Antibody Fv variants against a Paraburkholderia cytoplasmic protein

The site on this cytoplasmic protein from Paraburkholderia mixes charged and oily groups on one largely helical surface. Aspartate and glutamate side chains lie close to aliphatic and aromatic ones, so an antibody has to cover the nonpolar patches without cutting charges off from water and leaving them unpaired. All structures and outcomes described here are model predictions, not experimental results.

Target sequence: MIKDKALALEVCNRMLKINGSLDEAIVFVQAHCSAEELDIFKQAMGEVMYMVFEQALIPIYKQHPDLVPEGQRVSGITD

Starting Fv: VH: QVQLVQSGAEVKKPGASVKVSCKAFGYTFTFFKIHWVRQAPGQGLEWVGWIYPKSGTTNYAQKFQGRVTMTRDTSISTAYMELSRLRSDDTAVYYCARGTFSFWFLTIWGQGTMVTVSS VL: DIQMTQSPSSVSASVGDRVTIACRASESVKHFLNWYQQRPGKAPQLLIYAAKYLESGVPSRFSGSGSGTDFTLTINSLQPEDFATYYCQQSSGAEDTFGGGTKLEIK

Structure prediction before any mutation:
């Protein structure tokens, strides 16, 4: 857990940016690899992104419920 | 205010093509996929595909492969969906929607564009 | 691709009732199941993501459960604004697919 809210927000933003990079890797596989390779890779990376959400984001959101994203509040992804 | 604004209603004859636009406001257009989802009158939602504006990479539902083309113009933050060889059962409202990185849900939807295909 | 089956196709209920809507996938979608509400004449709006997490601003009377192939949306104590059509959507496969929808009508 991260007690300080400003630091917790920064950690959340860094975690969401990691998920954005994983999604961009999936896009690359879509563009350059077979449909079978994409299906396997997307499902594998989906599990990684889910674990980031469950293990990192959810514990922070439970301590700081107002950090849960609303639309464009996800900084670093929008710019 | 994050929003997607679509082009106006279209009336087409069978065999024609239609191109619907979707202009993005209030966020960095290139960072998020734009999905297209259609809804025939009185029917459910049907996923058409997505485009990733940064690279132009697309993914189309098998049903539309060969008839749909998705493009974008990053200089005006606009995505396009073109559907060719129109049939009467292509009559629907066509939505654009912004995807997310988490769980790939659709958070921001355009207002919809009615496309009517009739003789 | 992954087919999504929603049931019931429609349900009639009164303000204050509890309603349950089911969604079944033809193969496991794990946690990648989202729920949308669509009011007449409006675009859909996200309600629930990853099977069970409420989108910001969604009332706590909405809840989601399930994983793998079987999922449920529950609305406790229906309000007048809840009379709408509800769609599930899987995002696990290469193609997204929606359930056929469940129309919730006032009795």
């Amino acid at each position: 857990m991260i007690k300080d809210k400003a630091l917790a927000l920064e950690v959340c933003n860094r975690m969401l940016k990691i998920n954005g990079s994983l999604d961009e890797a999936i896009v690359f596989v879509q563009a350059h690899c077979s449909a079978e390779e994409l299906d396997i890779f997307k499902q594998a990376m989906g599990e990684v992104m889910y674990m980031v959400f469950e293990q990192a984001l959810i514990p922070i959101y439970k301590q700081h419920p107002d950090l849960v994203p609303e639309g464009q509040r996800v900084s670093g992804i929008t710019d | 205010q994050v929003q997607l604004v679509q082009s106006g209603a279209e009336v087409k004859k069978p065999g024609a093509s239609v191109k619907v636009s979707c202009k993005a406001f209030g966020y960095t257009f290139t960072f998020f996929k734009i999905h297209w989802v259609r809804q025939a009158p009185g029917q459910g939602l049907e996923w058409v595909g997505w485009i990733y504006p940064k690279s132009g990479t697309t993914n189309y539902a098998q049903k539309f492969q060969g008839r749909v083309t998705m493009t974008r113009d990053t200089s005006i933050s606009t995505a396009y969906m073109e559907l060719s060889r129109l049939r009467s059962d292509d009559t629907a409202v066509y939505y654009c929607a912004r995807g997310t990185f988490s769980f790939w849900f659709l958070t921001i939807w355009g207002q919809g564009t009615m496309v009517t295909v009739s003789s | 691709d992954i087919q999504m089956t929603q049931s019931p196709s429609s349900v009639s209920a009164s303000v204050g009732d509890r309603v349950t809507i089911a969604c079944r996938a033809s193969e496991s979608v794990k946690h990648f199941l989202n729920w949308y509400q669509q009011r007449p004449g409006k675009a859909p709006q996200l309600l629930i993501y990853a099977a069970k997490y409420l989108e910001s601003g969604v009332p706590s009377r909405f809840s989601g459960s399930g994983s793998g192939t079987d999922f449920t949306l529950t609305i406790n104590s229906l309000q007048p604004e809840d009379f709408a059509t509800y769609y599930c959507q899987q995002s696990s496969g290469a193609e997204d697919t929606f359930g056929g929808g469940t129309k919730l009508e006032i009795k």

Residues are numbered sequentially along each chain, not by an antibody numbering scheme. Each trial is made from, and compared with, the best design so far, called the baseline.

Consider first heavy-chain T107->D in CDR-H3, which is predicted to improve binding. Neither the threonine nor the aspartate keeps a lasting contact with the target, so the contacts do not explain the gain. The added negative charge may influence the shape or electrostatics of the loop. The swap enters the baseline.

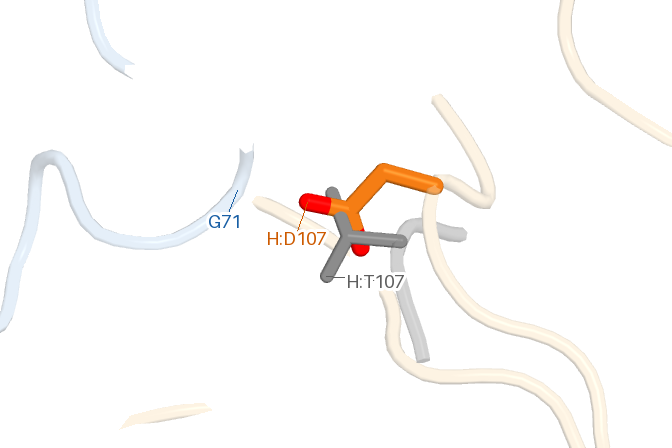
Heavy-chain T107->D is shown with target G71, with the old side chain in gray, the new one in orange and the target residue in blue. Here and below, any dashes link polar atoms that lie close in one sampled model; a bond that most other predictions lack is treated as absent in the text.

The second trial makes heavy-chain Y52->F in CDR-H2, and its computed consequence for complex formation is a large loss. The tyrosine lies against target E24 and V27 and hydrogen-bonds to E24. Phenylalanine touches the same residues but has no hydroxyl to make that bond. The pose also shifts, with heavy-chain S102 gaining a hydrogen bond to target N19 and light-chain Y53 leaving target F53. Since only the hydroxyl is removed, its bond to the carboxylate probably helps hold the Fv in register. The tyrosine stays.

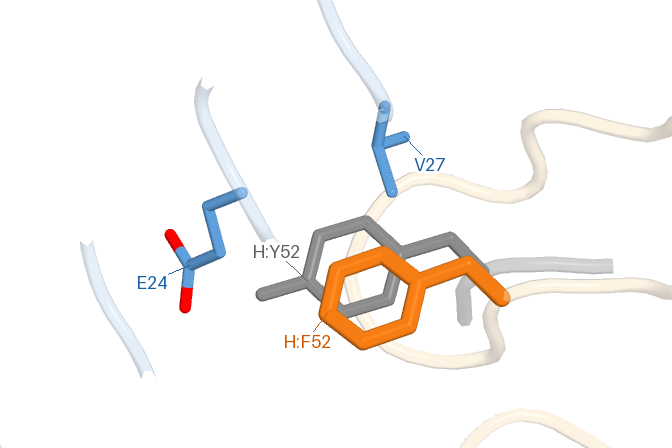
Heavy-chain Y52->F is shown with target E24 and V27.

Against the target, light-chain F32->Y + A94->K makes for an essentially unchanged binder in the prediction. In CDR-L1, the tyrosine keeps the ring contact with target G46 and adds hydrogen bonds to the backbone of target G46 and E47 and to the E47 side chain. In CDR-L3, the lysine still touches target L38 but lacks the backbone hydrogen bond that alanine makes to target D39. Heavy-chain T57 also loses touch with target A31. Gains and losses may cancel, or both swaps may matter little. Neither is carried forward from this trial.

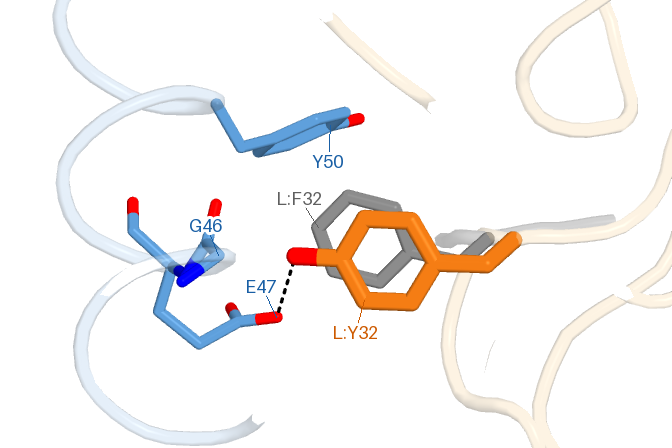
Light-chain F32->Y is shown with target G46, E47 and Y50.

The predicted affinity of the heavy-chain F31->D + T57->V variant, set against the baseline, comes out ahead. Position 31 in CDR-H1 touches target I77 in the starting model, but has no persistent contact in the current baseline or as aspartate. At position 57 in CDR-H2, threonine rests against target V27, Q30 and A31, and valine against V27 and A31. Replacing a hydroxyl with a methyl plausibly suits that small nonpolar patch, and aspartate may suit a position away from the target better than an oily ring does. The trial does not separate these effects, and both swaps join the baseline.

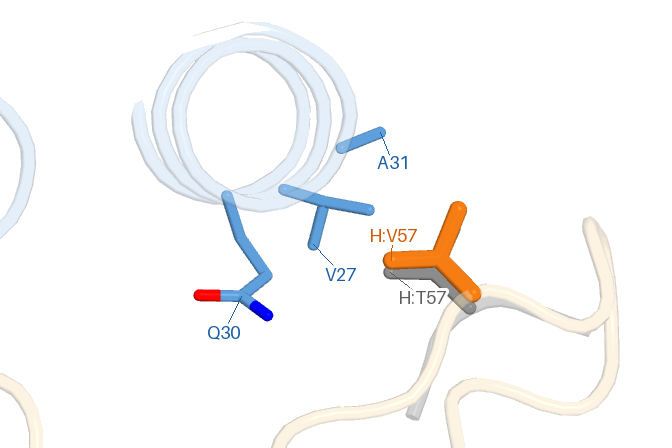
Heavy-chain T57->V is shown with target V27, Q30 and A31.

In the heavy-chain F101->Y + W104->E variant, modelled recognition of the target is poorer than in the baseline. Both positions are in CDR-H3. The tryptophan hydrogen-bonds to target D23 and spreads across target I26, K42, G46 and M49. Glutamate forms a salt bridge with K42, but gives up that packing and puts a negative charge beside D23. At position 101, phenylalanine touches target N19, G20 and D23, whereas tyrosine keeps only D23. Light-chain contacts rearrange as well, with Y49 trading its bond to the target R73 backbone for contact with target F53. Losing the indole and adding repulsion is a likely cause, although the other swap may contribute. Both are dropped.

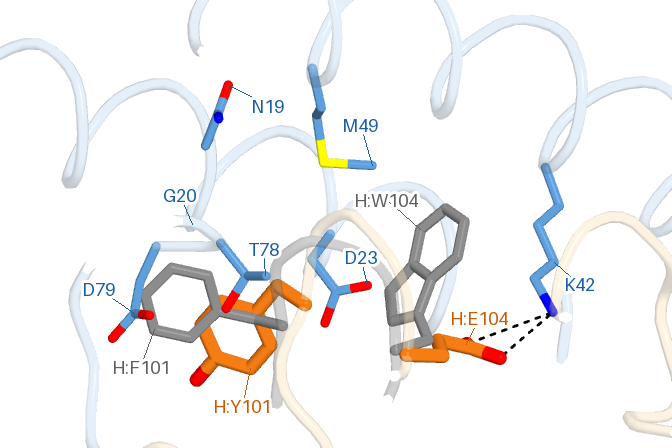
Heavy-chain F101->Y + W104->E is shown with target residues including N19, G20, D23, K42 and M49.

The expected effect of heavy-chain V57->Y + light-chain K30->H on binding is negative. The tyrosine meets target V27 and A31 just as valine does, and the histidine in CDR-L1 lies against target E47 just as lysine does. Elsewhere, light-chain A94 loses its backbone hydrogen bond to target D39. The unchanged partners at the swapped positions explain little. A bulky ring may fit the small patch less well, or a mostly neutral histidine may complement the glutamate less well than lysine. The baseline stands.

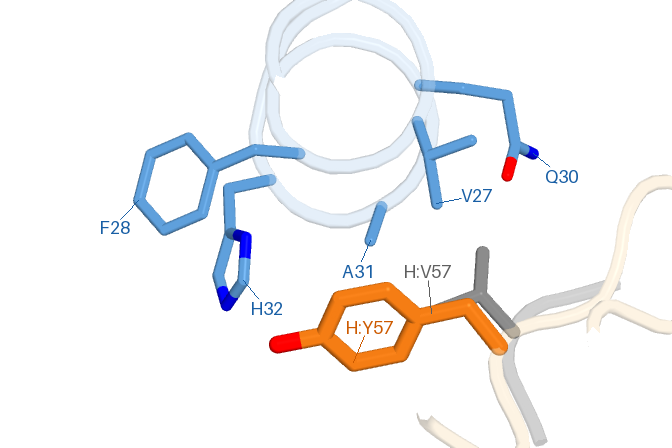
Heavy-chain V57->Y is shown with target V27, F28, Q30, A31 and H32.

Consider next light-chain S92->Y in CDR-L3, which is predicted to leave binding about where it is. The serine only grazes target K42 and Q43. Tyrosine lies along target Q43 and E47 and hydrogen-bonds to E47, while light-chain F32 picks up contact with target Y50. The new polar interactions may only repay the cost of displacing water from flexible side chains. The swap is not kept.

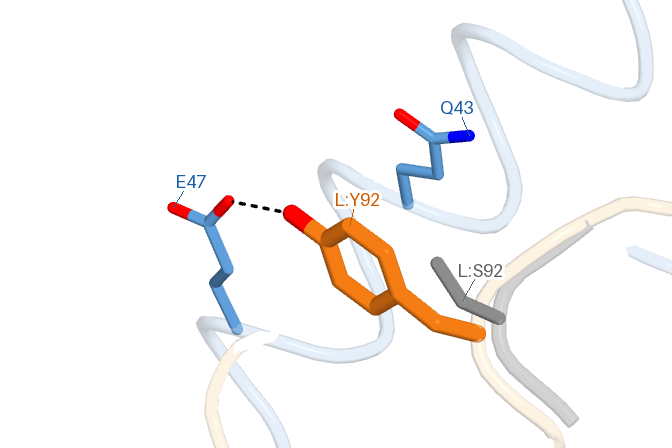
Light-chain S92->Y is shown with target Q43 and E47.

For the neighbouring swap, light-chain G93->Y, the computed consequence for complex formation is no appreciable difference. The backbone hydrogen bond to target K42 survives, and the new side chain meets target D39 and Q43 and hydrogen-bonds to Q43. However, light-chain D96 loses its salt bridge with target K42, which may offset the additions. Glycine remains in the baseline.

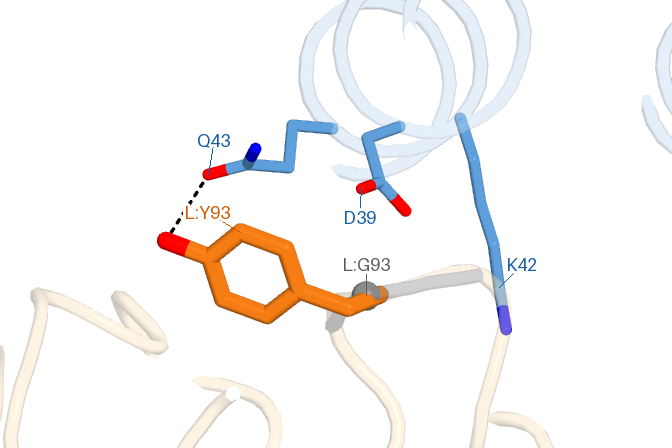
Light-chain G93->Y is shown with target D39, K42 and Q43.

Heavy-chain F103->L + light-chain F32->Y makes for a far better predicted binder. In CDR-H3, phenylalanine contacts target Y50 and F53, and leucine keeps both while also reaching target M49. The light-chain tyrosine retains the contact with target G46, hydrogen-bonds to its backbone and also meets target Y50. Nearby, packing against target N19 passes from heavy-chain F101 to heavy-chain S102. A branched side chain may fit among the methionine and the aromatic rings better than a flat ring does. Light-chain F32->Y gives no net gain in the third trial, but its partner swap and background differ there, so the credit cannot go to the leucine alone. Both swaps enter the baseline.

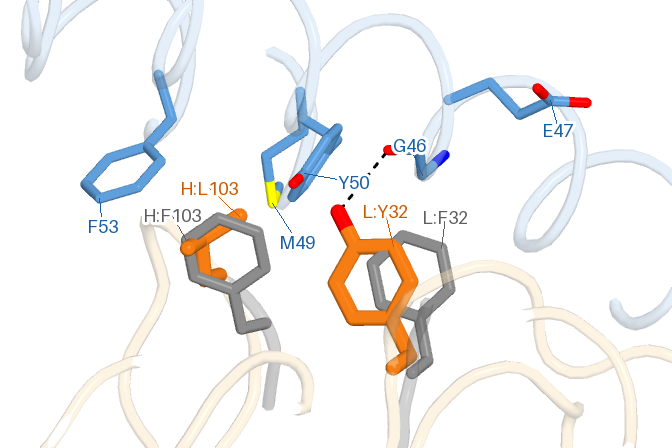
Heavy-chain F103->L + light-chain F32->Y is shown with target G46, E47, M49, Y50 and F53.

Set against this baseline, the predicted affinity of heavy-chain L103->V + W104->Q comes out far behind. The leucine and tryptophan together cover target I26, K42, G46, M49, Y50 and F53, and the indole hydrogen-bonds to target D23. The variant cannot be placed reliably on the target, so its contacts are unknown. Valine is shorter than leucine, and glutamine is smaller and more polar than tryptophan, which suggests that too much of the nonpolar core is removed. Neither swap is kept.

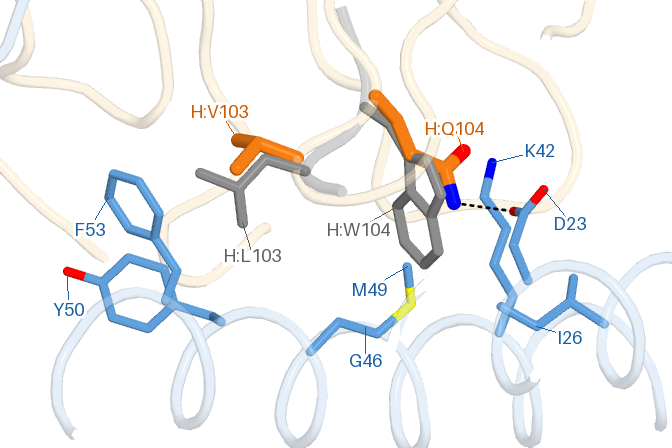
Heavy-chain L103->V + W104->Q is shown with target D23, I26, K42, G46, M49, Y50 and F53.

In the heavy-chain K33->H + light-chain H31->I variant, computed recognition of the target is much poorer than in the baseline. Before the swaps, the CDR-H1 lysine forms a salt bridge with target D23 and the CDR-L1 histidine rests against target Y50. Afterwards, the prediction offers no trustworthy bound arrangement. Histidine is shorter than lysine and usually uncharged, so loss of the salt bridge is a plausible cause, but a poor fit of the isoleucine cannot be excluded. The baseline keeps both original residues.

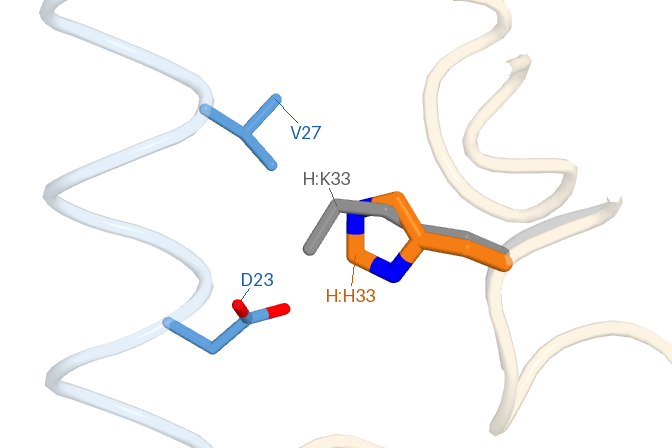
Heavy-chain K33->H is shown with target D23 and V27.

The modelled effect of heavy-chain L103->Q + light-chain Y49->F on binding is strongly negative. Glutamine still touches target Y50 and F53 but no longer reaches M49, and it brings an amide into a largely nonpolar patch. At framework position 49, phenylalanine meets target F53 but cannot make the tyrosine's hydrogen bond to the target R73 backbone. Packing also lapses between heavy-chain V57 and target Q30 and between heavy-chain S102 and target N19, although light-chain E27 no longer sits near the like charge of target D39. Either swap could account for the loss, and both are dropped.

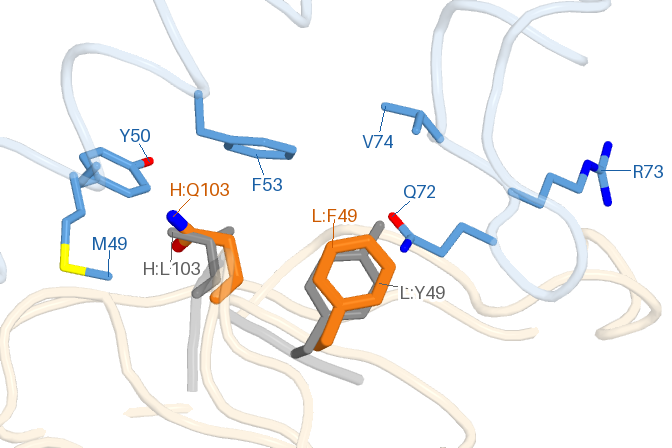
Heavy-chain L103->Q + light-chain Y49->F is shown with target M49, Y50, F53, Q72, R73 and V74.

Consider heavy-chain N59->S + light-chain S56->N, which is expected to leave binding roughly unchanged. In CDR-H2, asparagine lies against target Q30, which the shorter serine only brushes. In CDR-L2, the serine's contact with target G71 gives way to a glancing one between asparagine and target E70. Heavy-chain S102 stops packing against target N19, light-chain A94 leaves target L38, and light-chain E27 moves away from target D39. Both swapped positions seem to lie on a tolerant rim of the interface. The baseline is unchanged.

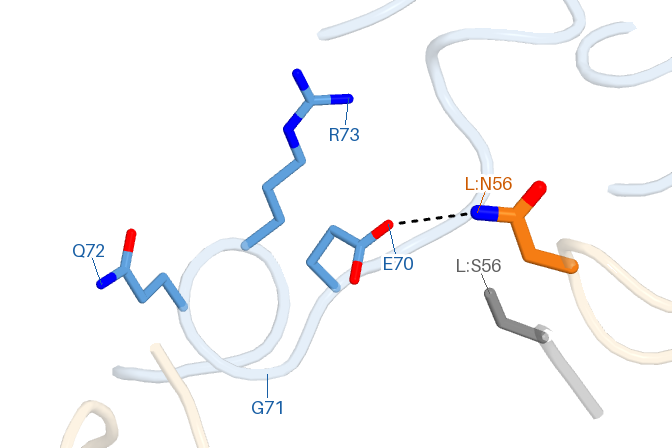
Light-chain S56->N is shown with target E70, G71, Q72 and R73.

The next trial makes light-chain Y32->N, and its predicted consequence for complex formation is a loss. Tyrosine covers target G46 and Y50 and hydrogen-bonds to the G46 backbone, whereas asparagine scarcely reaches target E47. Heavy-chain S102 meanwhile exchanges its packing against target N19 for a backbone hydrogen bond. A glycine leaves the helix surface open to a flat ring, and a short amide probably cannot span the gap even though it can form hydrogen bonds. The tyrosine stays.

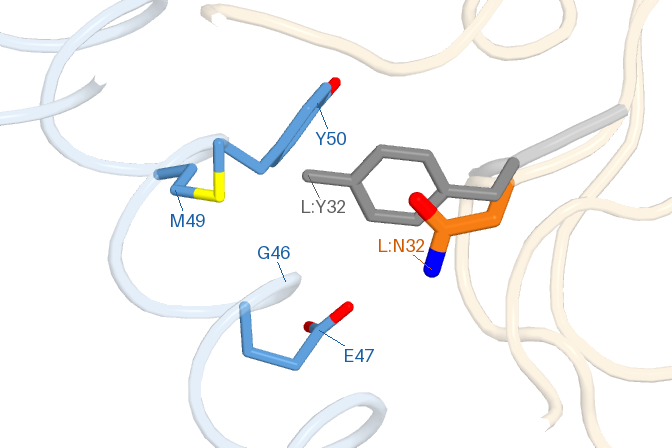
Light-chain Y32->N is shown with target G46, E47, M49 and Y50.

The computed affinity of heavy-chain F101->L + light-chain Y32->L comes out behind that of the baseline. The heavy-chain leucine keeps contact with target D23 but loses G20. The light-chain leucine keeps contact with target G46 but loses the backbone hydrogen bond and the contact with target Y50, which light-chain A50 now touches. Each swap takes a ring off a helical glycine, where a branched side chain may lie less closely, though their separate costs are unknown. Neither is kept.

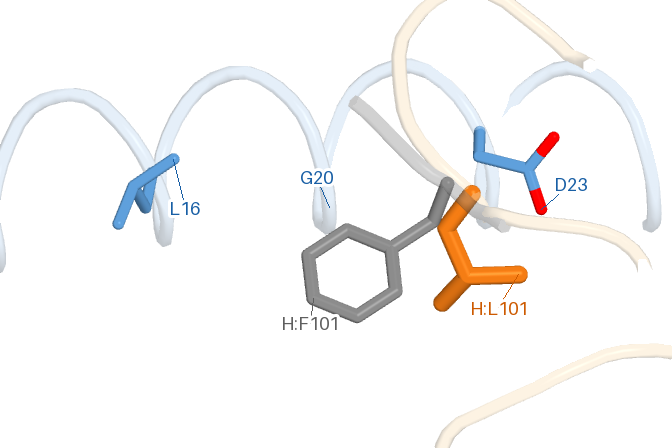
Heavy-chain F101->L is shown with target L16, G20 and D23.

The highest-ranked design in the series is the baseline set in the ninth trial. It carries heavy-chain F31->D + T57->V + F103->L + T107->D and light-chain F32->Y. It is predicted to bind far better than the starting Fv, and its interface is modelled with confidence.

Final Fv: VH: QVQLVQSGAEVKKPGASVKVSCKAFGYTFTDFKIHWVRQAPGQGLEWVGWIYPKSGVTNYAQKFQGRVTMTRDTSISTAYMELSRLRSDDTAVYYCARGTFSLWFLDIWGQGTMVTVSS VL: DIQMTQSPSSVSASVGDRVTIACRASESVKHYLNWYQQRPGKAPQLLIYAAKYLESGVPSRFSGSGSGTDFTLTINSLQPEDFATYYCQQSSGAEDTFGGGTKLEIK

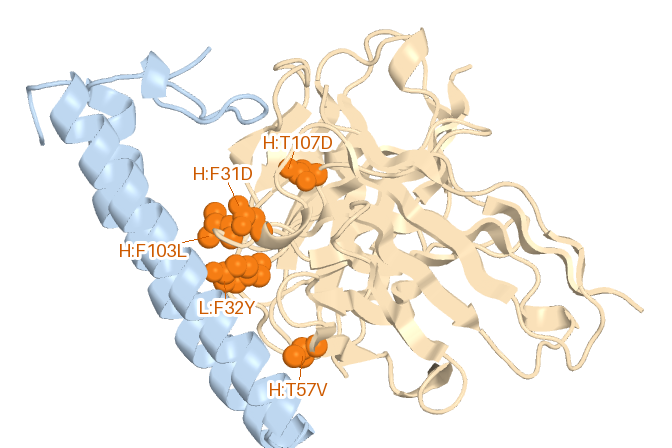
The whole final complex is shown with the target in pale blue, the binder in pale orange and the side chains that differ from the start as orange spheres.

The predictions favor a nonpolar centre supplied by CDR-H3. Heavy-chain W104 covers target I26, K42, G46 and M49 while bonding to D23, and heavy-chain L103 fits against target M49, Y50 and F53. Rings are favored over the target's helical glycines, with heavy-chain F101 on G20 and light-chain Y32 on G46. Around this centre, the favored design gives the target's polar groups specific partners: heavy-chain K33 for D23, the hydroxyl of heavy-chain Y52 for E24, light-chain K30 for E47 and the hydroxyl of light-chain Y49 for the R73 backbone. It also has a compact valine at heavy-chain 57 and aspartates at heavy-chain 31 and 107, which make no steady contact. Single swaps support heavy-chain Y52, heavy-chain D107 and light-chain Y32, while the other preferences rest on paired swaps and are less certain.

The predictions disfavor removing the hydroxyl of heavy-chain Y52 or the ring of light-chain Y32. Subject to the same caution about paired swaps, they also disfavor a polar residue or one shorter than leucine at heavy-chain 103, an acid or amide at heavy-chain 104, and loss of the lysine facing target D23. Extra tyrosines at light-chain 92 or 93 add contacts around target Q43 without a predicted gain, so close fit at the centre and well-matched polar partners appear to matter more than a larger footprint.